The target is a four helix bundle protein.

Target sequence: MAVQNVKELIVYQKAYQQAMEFFGISKQFPSEETFALTSQGRRASRSVCQNLREAWAKRRYEAHFISKLTDCDGENSETDTCWDFARDCNYITDEKHLDMTNLNHEVGKMLGAMLKSPGKFLLIPAA

Starting minibinder: SALKEAKKLLKELNEALKNNPEAKEGKKFLKRSLKKFKKIKKKAGDDPAAKLILKMVAMAAFALKQQIKRQEKKKKREKAAQ

In silico complex, binder last:
Amino acid sequence: MAVQNVKELIVYQKAYQQAMEFFGISKQFPSEETFALTSQGRRASRSVCQNLREAWAKRRYEAHFISKLTDCDGENSETDTCWDFARDCNYITDEKHLDMTNLNHEVGKMLGAMLKSPGKFLLIPAA
Amino acid sequence: SALKEAKKLLKELNEALKNNPEAKEGKKFLKRSLKKFKKIKKKAGDDPAAKLILKMVAMAAFALKQQIKRQEKKKKREKAAQ
């Protein structure tokens, strides 16, 4: 059955996990980051989830589905950058950075696979 | 000093992020800010306090760049819908 809840997708579950990790970890970031790293990372990581839901809602049209998945890919890349800054500013350890960038890479790979073969996910037009 | 200049630039970038300037003005500000960043970084050398603030500056500049990019993307989509 091709129709399923977006929350059942492994890519969504991993993206949600990443968003929750960034939320929790960023609580320790200094107040100077309020409008910068904290805000940007929370927005970007959450937007991966939001854009996946929008992509799922738009599966009747391939171009719209691909457009929203491309948005997911962009937001996931932005989240990856935020993990790099968190390490480089000494807010997280190298070990935590590796864990989070591995999670980010898993999301990116799944998004890439979906973008390469979107037809598997498209809704069949009503007859 | 390099540290003082870095802190001032960080404050300016944070203010811009808070105020969310129009994309054209934000781009001009970001360009000037990146030029200042390079000069301050060269002046700072290996000063650990200045280097840390400059990493925060780099993050703030990245955040502003993404904010501008979102504005431009929204504008482009609105234009296409007309």
């Amino acid at each position: 059955m091709a129709v399923q809840n977006v929350k059942e997708l492994i890519v969504y579950q991993k993206a949600y996990q990443q968003a929750m990790e960034f939320f929790g970890i960023s609580k320790q970031f200094p107040s100077e980051e309020t409008f910068a790293l904290t805000s940007q990372g929370r927005r970007a990581s959450r937007s991966v989830c939001q854009n996946l839901r929008e992509a799922w809602a738009k599966r009747r049209y391939e171009a719209h589905f691909i457009s929203k998945l491309t948005d997911c890919d962009g937001e996931n890349s932005e989240t990856d950058t935020c993990w790099d800054f968190a390490r480089d500013c000494n807010y997280i350890t190298d070990e935590k950075h590796l864990d989070m960038t591995n999670l980010n890479h898993e999301v990116g790979k799944m998004l890439g696979a979906m973008l390469k073969s979107p037809g598997k996910f498209l809704l069949i037009p009503a007859a | 000093s390099a540290l003082k200049e870095a802190k001032k630039l960080l404050k300016e970038l944070n203010e811009a992020l808070k105020n969310n300037p129009e994309a054209k003005e934000g781009k001009k500000f970001l360009k000037r800010s990146l030029k200042k960043f390079k000069k301050i970084k060269k002046k700072a050398g290996d000063d650990p306090a200045a280097k840390l603030i400059l990493k925060m500056v780099a993050m703030a500049a990245f955040a502003l760049k993404q904010q501008i990019k979102r504005q431009e993307k929204k504008k482009k989509r609105e234009k296409a819908a007309q």

All structures and outcomes here are computed predictions, and none has been confirmed by experiment.

## Step 1

How does L10F/M56R compare with the starting design, the first reference?

Predicted binding is improved. On binder helix 1, Phe10 reaches target Glu32, where leucine had no stable contact. On helix 3, Arg56 hydrogen-bonds to target Tyr91, which methionine only grazed. Either edit could explain the gain, which comes although binder Arg77 loses its salt bridge to target Asp71. This becomes the reference.

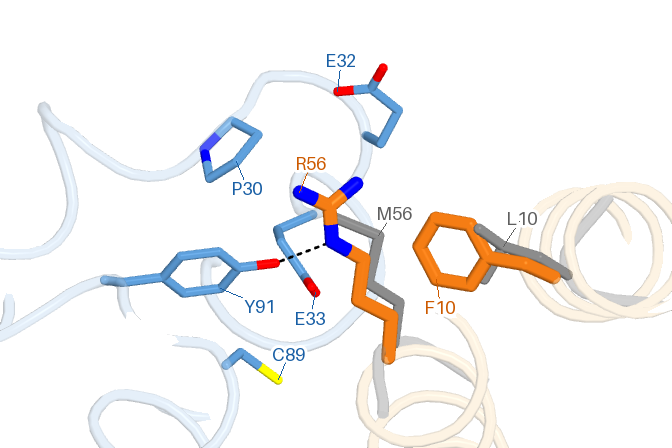
L10F/M56R near target Glu32, Glu33 and Tyr91, with old side chains gray, new ones orange and target residues blue. Dashes in these pictures mark polar contacts in a single prediction; only those that persist from model to model count as bonds in the text.

## Step 2

What does K18L/M59V do?

It ranks far lower, with no reliable placement on the target. Binder Lys18 lay against target Phe35, and binder Met59 against target Leu37, Gln40 and Phe85. Valine may be too short for that patch, though the edits are not separated.

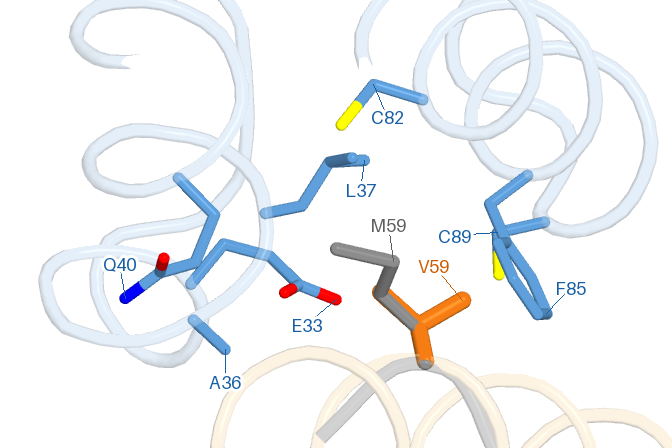
M59V overlaid on the reference pose, near target Leu37, Gln40 and Phe85.

## Step 3

How does K79A fare?

Predicted binding is essentially unchanged. Near the end of binder helix 3, neither lysine nor alanine holds a target contact, and the edit is not kept.

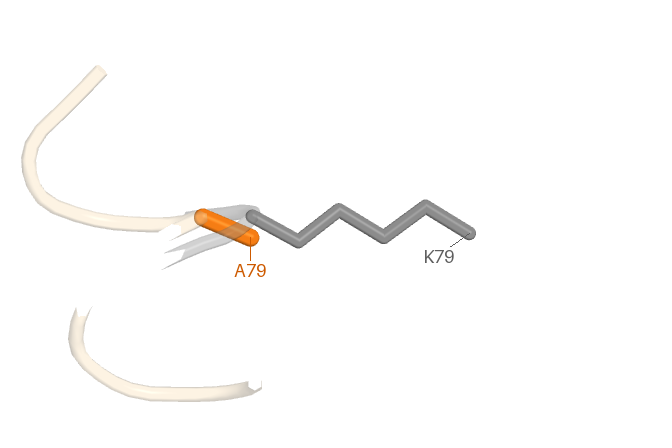
K79A, with no target residue close enough to draw.

## Step 4

What follows from N14T/F62L?

The variant is predicted to bind worse. Binder position 14 only brushes the target with either side chain. Binder Phe62 rested on target Glu78, Thr81 and Phe85, whereas leucine just grazes Thr81, so losing the broad ring is the likelier cause.

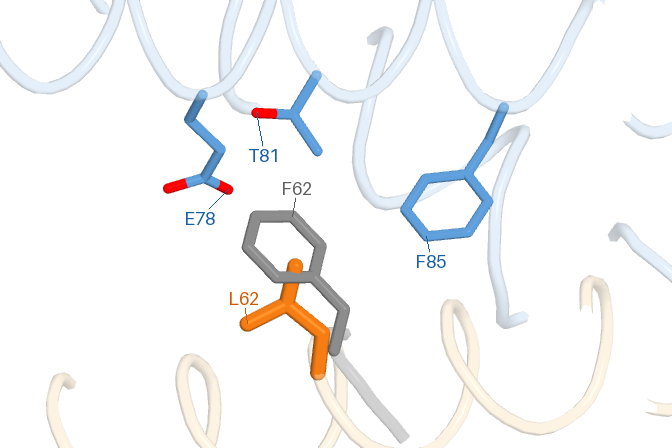
F62L beside target Glu78, Thr81 and Phe85.

## Step 5

What is the effect of F29I?

It is predicted to be neutral. This site on binder helix 2 has no lasting target contact before or after, and the reference stands.

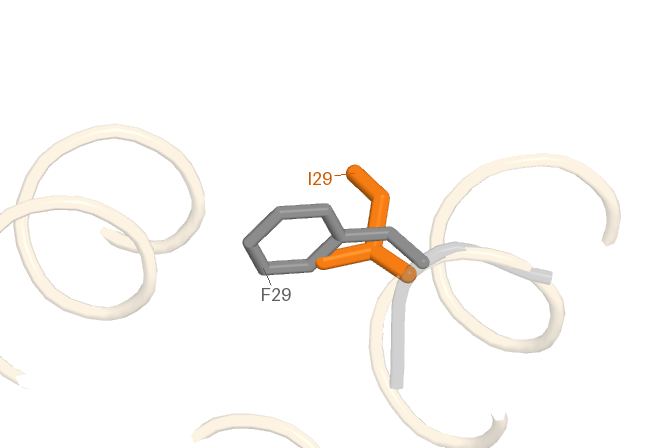
F29I, with no target residue within drawing range.

## Step 6

Where does M59F rank?

It ranks far higher and becomes the reference. Binder Phe59 keeps methionine's contacts with target Leu37, Gln40 and Phe85 and adds Ala36 and Cys82. The rigid ring probably fills this largely nonpolar patch more completely, outweighing the contact lost between binder Phe62 and target Phe85.

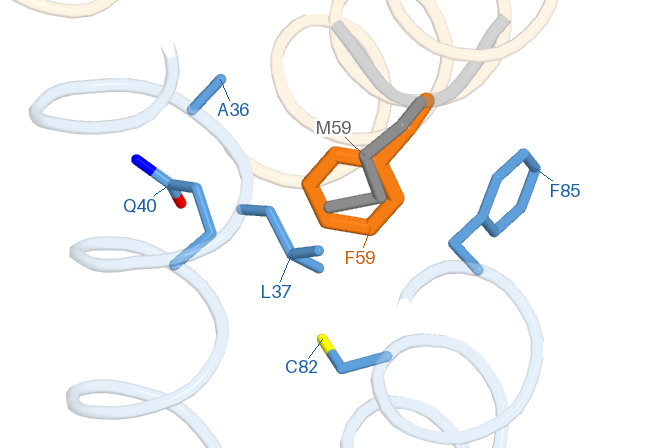
M59F among target Ala36, Leu37, Gln40, Cys82 and Phe85.

## Step 7

What happens with R56E/A63L?

Predicted binding is greatly reduced, and no dependable complex emerges. Binder Arg56 had bonded to target Tyr91, and binder Ala63 sat against target Gln40. Glutamate may be repelled by target Glu33, or leucine may crowd Gln40, but neither idea can be checked without a pose.

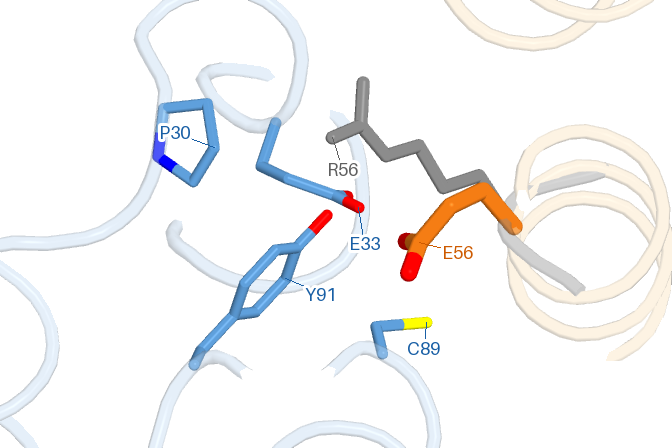
R56E overlaid on the reference pose, near target Glu33 and Tyr91.

## Step 8

How does F62L/R70G compare?

It is predicted to be strongly deleterious. Binder Leu62 again only skims target Thr81. Glycine removes binder Arg70's salt bridge to target Glu78, hydrogen bond to Gln40 and packing against Arg43, and may also loosen the helix. Binder Gln66 and Lys73 lose contacts too, so the disruption extends along helix 3.

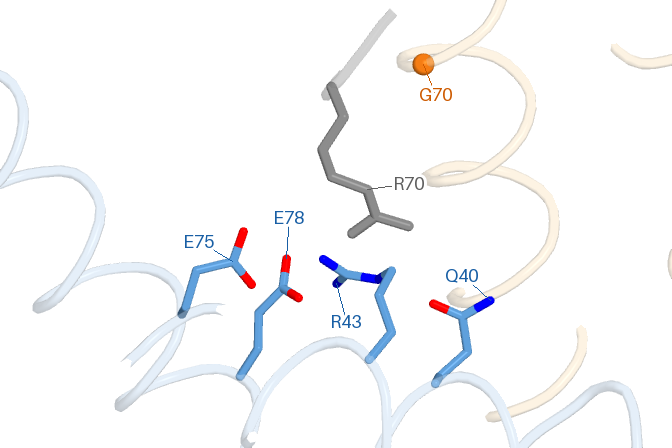
R70G near target Gln40, Arg43, Glu75 and Glu78.

## Step 9

What comes of L17I/F59V?

The pair ranks far lower, and its position on the target is uncertain. Binder Leu17 had touched target Phe35 and Ala36, while binder Phe59 covered the adjoining patch. Losing the ring is a plausible cause, though isoleucine's different branching may contribute.

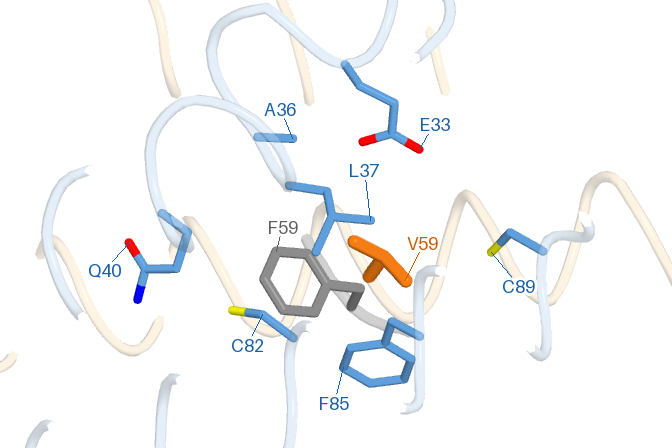
F59V near target Ala36, Leu37, Gln40, Cys82 and Phe85.

## Step 10

What does L17M/K73I change?

Predicted binding is sharply reduced. Binder Met17 preserves the contacts with target Phe35 and Ala36, but binder Ile73 cannot replace lysine's salt bridge to target Asp71. This suggests that the charge pair matters, without excluding a cost from methionine.

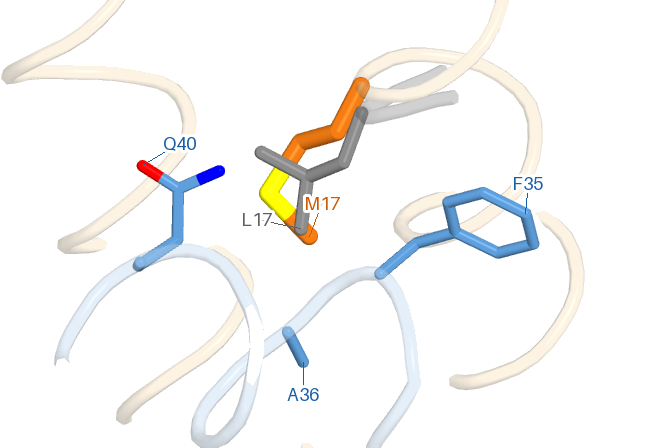
L17M beside target Phe35, Ala36 and Gln40.

## Step 11

How does K18R/R56E fare?

It is predicted to bind much worse. Binder Arg18 lies on target Phe35 as lysine did. Binder Glu56 retains the hydrogen bond to target Tyr91 but brings a negative charge close to target Glu33, making repulsion the likeliest explanation.

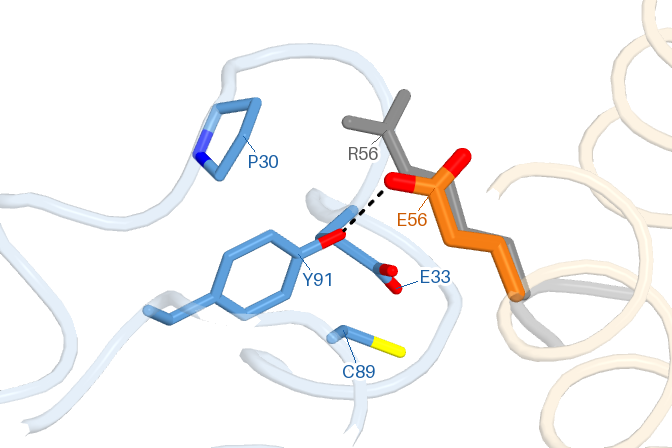
R56E beside target Pro30, Glu33, Cys89 and Tyr91.

## Step 12

Where does L17H/F59M rank?

It ranks far lower, with no trustworthy bound arrangement. Binder His17 is more polar than the leucine that met target Phe35 and Ala36, and binder Met59 undoes the edit of step 6. Both could weaken nonpolar packing.

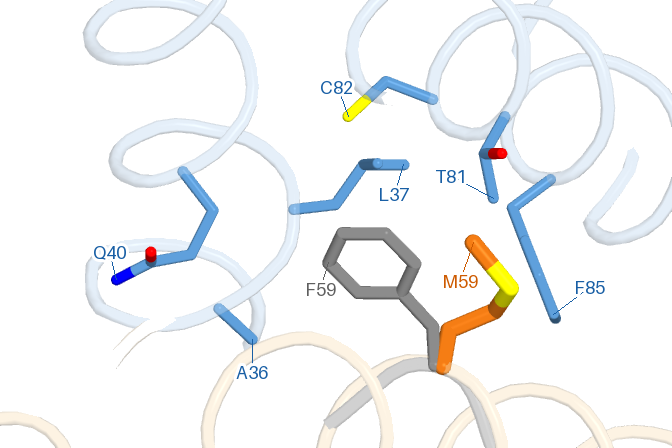
F59M overlaid on the reference pose, near target Ala36, Cys82 and Phe85.

## Step 13

What does F62V do?

It is predicted to be highly deleterious. Binder Val62 loses the ring's contacts with target Glu78 and Thr81, presumably for lack of reach. Binder Lys55, Ala58 and Gln66 each lose an interaction too, suggesting that the ring helps seat helix 3. A new hydrogen bond from binder Asn14 to the target Glu32 backbone does not compensate.

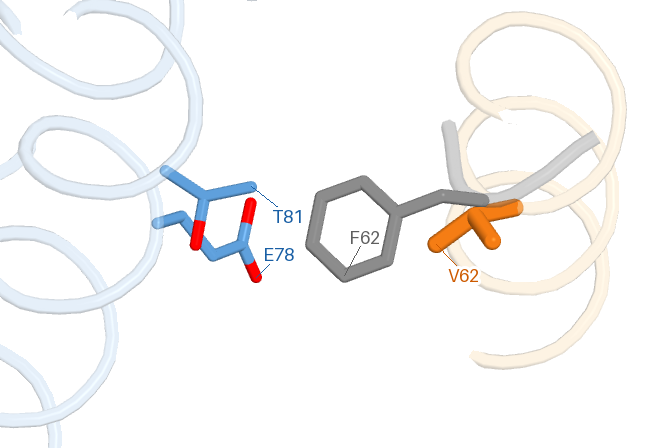
F62V beside target Glu78 and Thr81.

## Step 14

What is the effect of K18F/L52S?

Predicted binding is reduced. Binder Phe18 still meets target Phe35, but the small, polar Ser52 on binder helix 3 gives up leucine's contact with target Cys89. That lost packing may account for the decline.

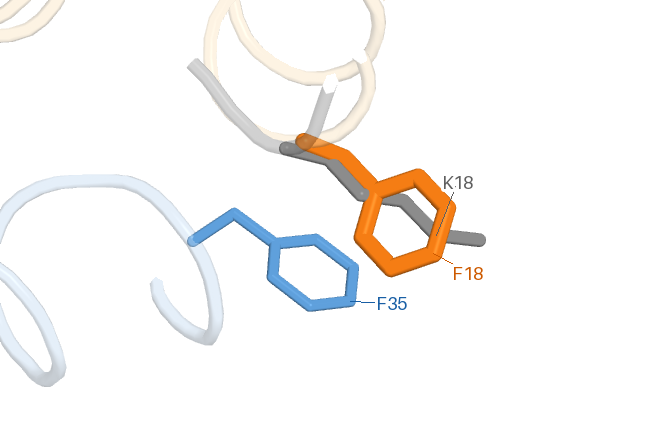
K18F beside target Phe35.

## Step 15

What happens with F10L/A63N?

The variant ranks far lower and cannot be placed with confidence. It removes the binder ring that lay on target Glu32 and enlarges the small binder residue facing target Gln40. Lost packing, crowding or both could be responsible.

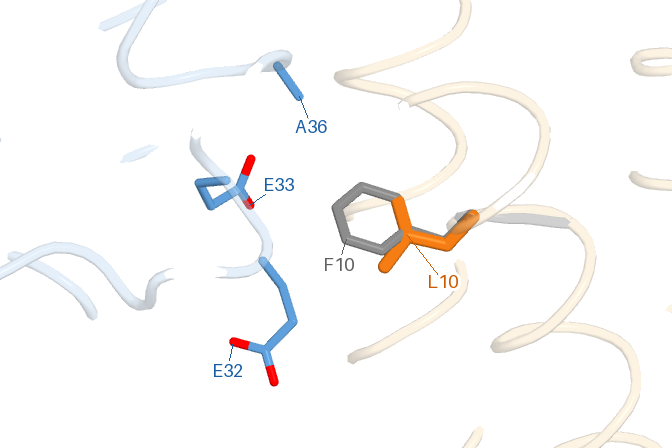
F10L overlaid on the reference pose, near target Glu32, Glu33 and Ala36.

## Step 16

How does K18V/F29I compare?

It is predicted to bind better, and both edits enter the reference. Binder Val18 takes over lysine's contact with target Phe35, while binder Ile29 makes no stable contact. Since F29I was neutral on an earlier reference, a compact nonpolar valine against that ring is the likelier contributor. Binder Arg56 also gains a salt bridge to target Glu33, while binder Leu17 leaves target Phe35 and binder Arg70 loses its hydrogen bond to target Gln40.

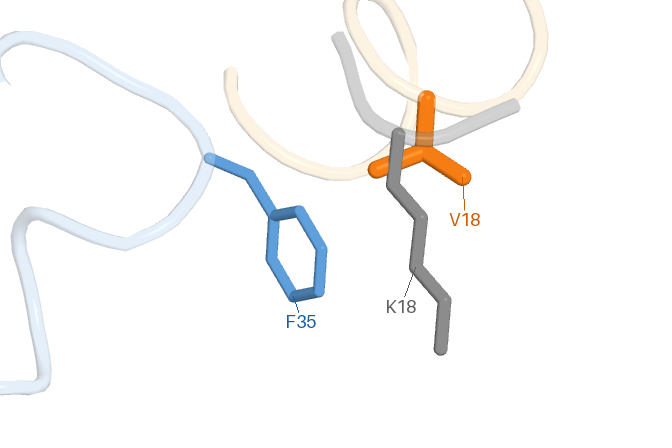
K18V beside target Phe35.

## Step 17

What follows from K55N/F62H?

Predicted binding is greatly reduced. The local contacts do not explain it: binder Asn55 keeps the hydrogen bond to the target Asp88 backbone, and binder His62 still meets target Glu78 and Thr81, even adding a hydrogen bond to Glu78. The cost may lie elsewhere, as binder Arg56 and Arg70 lose their salt bridges and binder Arg77 its hydrogen bond to target Ser67.

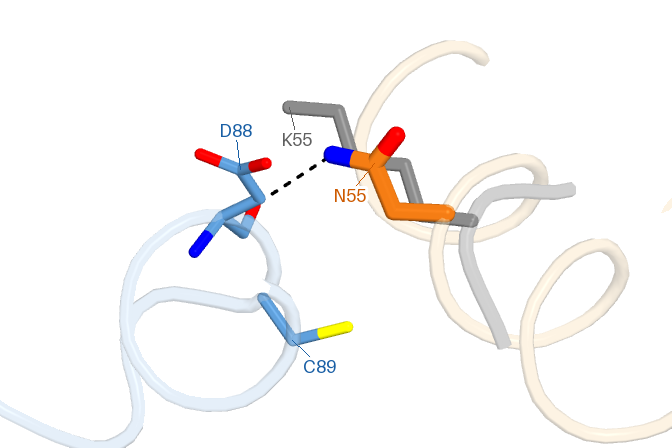
K55N beside target Asp88 and Cys89.

## Step 18

What does F59M do alone?

It is predicted to bind far worse, with no reliable pose. This supports the inference that binder Phe59 anchors the patch around target Leu37, Cys82 and Phe85. The contacts do not show why methionine allowed a pose in the earliest designs but not here.

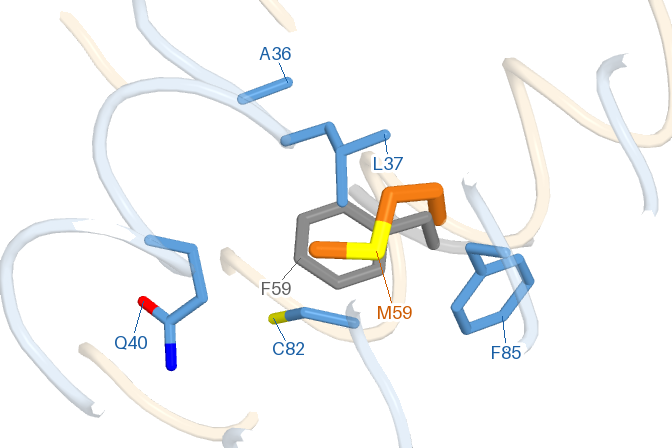
F59M among target Ala36, Leu37, Gln40, Cys82 and Phe85.

## The final design

The best design comes from step 16. It carries L10F/K18V/F29I/M56R/M59F, ranks far higher than the start and has a confidently predicted interface.

Final sequence: SALKEAKKLFKELNEALVNNPEAKEGKKILKRSLKKFKKIKKKAGDDPAAKLILKRVAFAAFALKQQIKRQEKKKKREKAAQ

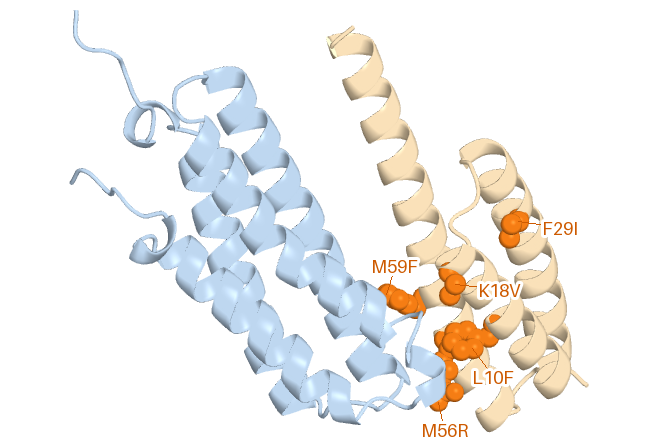
The final complex, with the target pale blue, the binder pale orange and side chains that differ from the start as orange spheres.

## What this target wants

The predictions favor an interface carried by binder helix 3, with phenylalanine at both 59 and 62. The first covers target Ala36, Leu37, Gln40, Cys82 and Phe85, and the second lies on target Glu78 and Thr81. Single edits support both choices.

Paired edits suggest, less firmly, positive side chains at binder positions 56, 70 and 73, facing target Glu33, Glu78 and Asp71 respectively. They also favor nonpolar packing from binder Phe10, Leu17 and Val18 along the target stretch from Glu32 to Ala36, binder Leu52 against target Cys89, and a small binder Ala63 against target Gln40.

In the binder, the predictions argue against replacing either central phenylalanine with a smaller residue and, more tentatively, against placing an acid at 56, enlarging 63 or removing the charge at 70 or 73.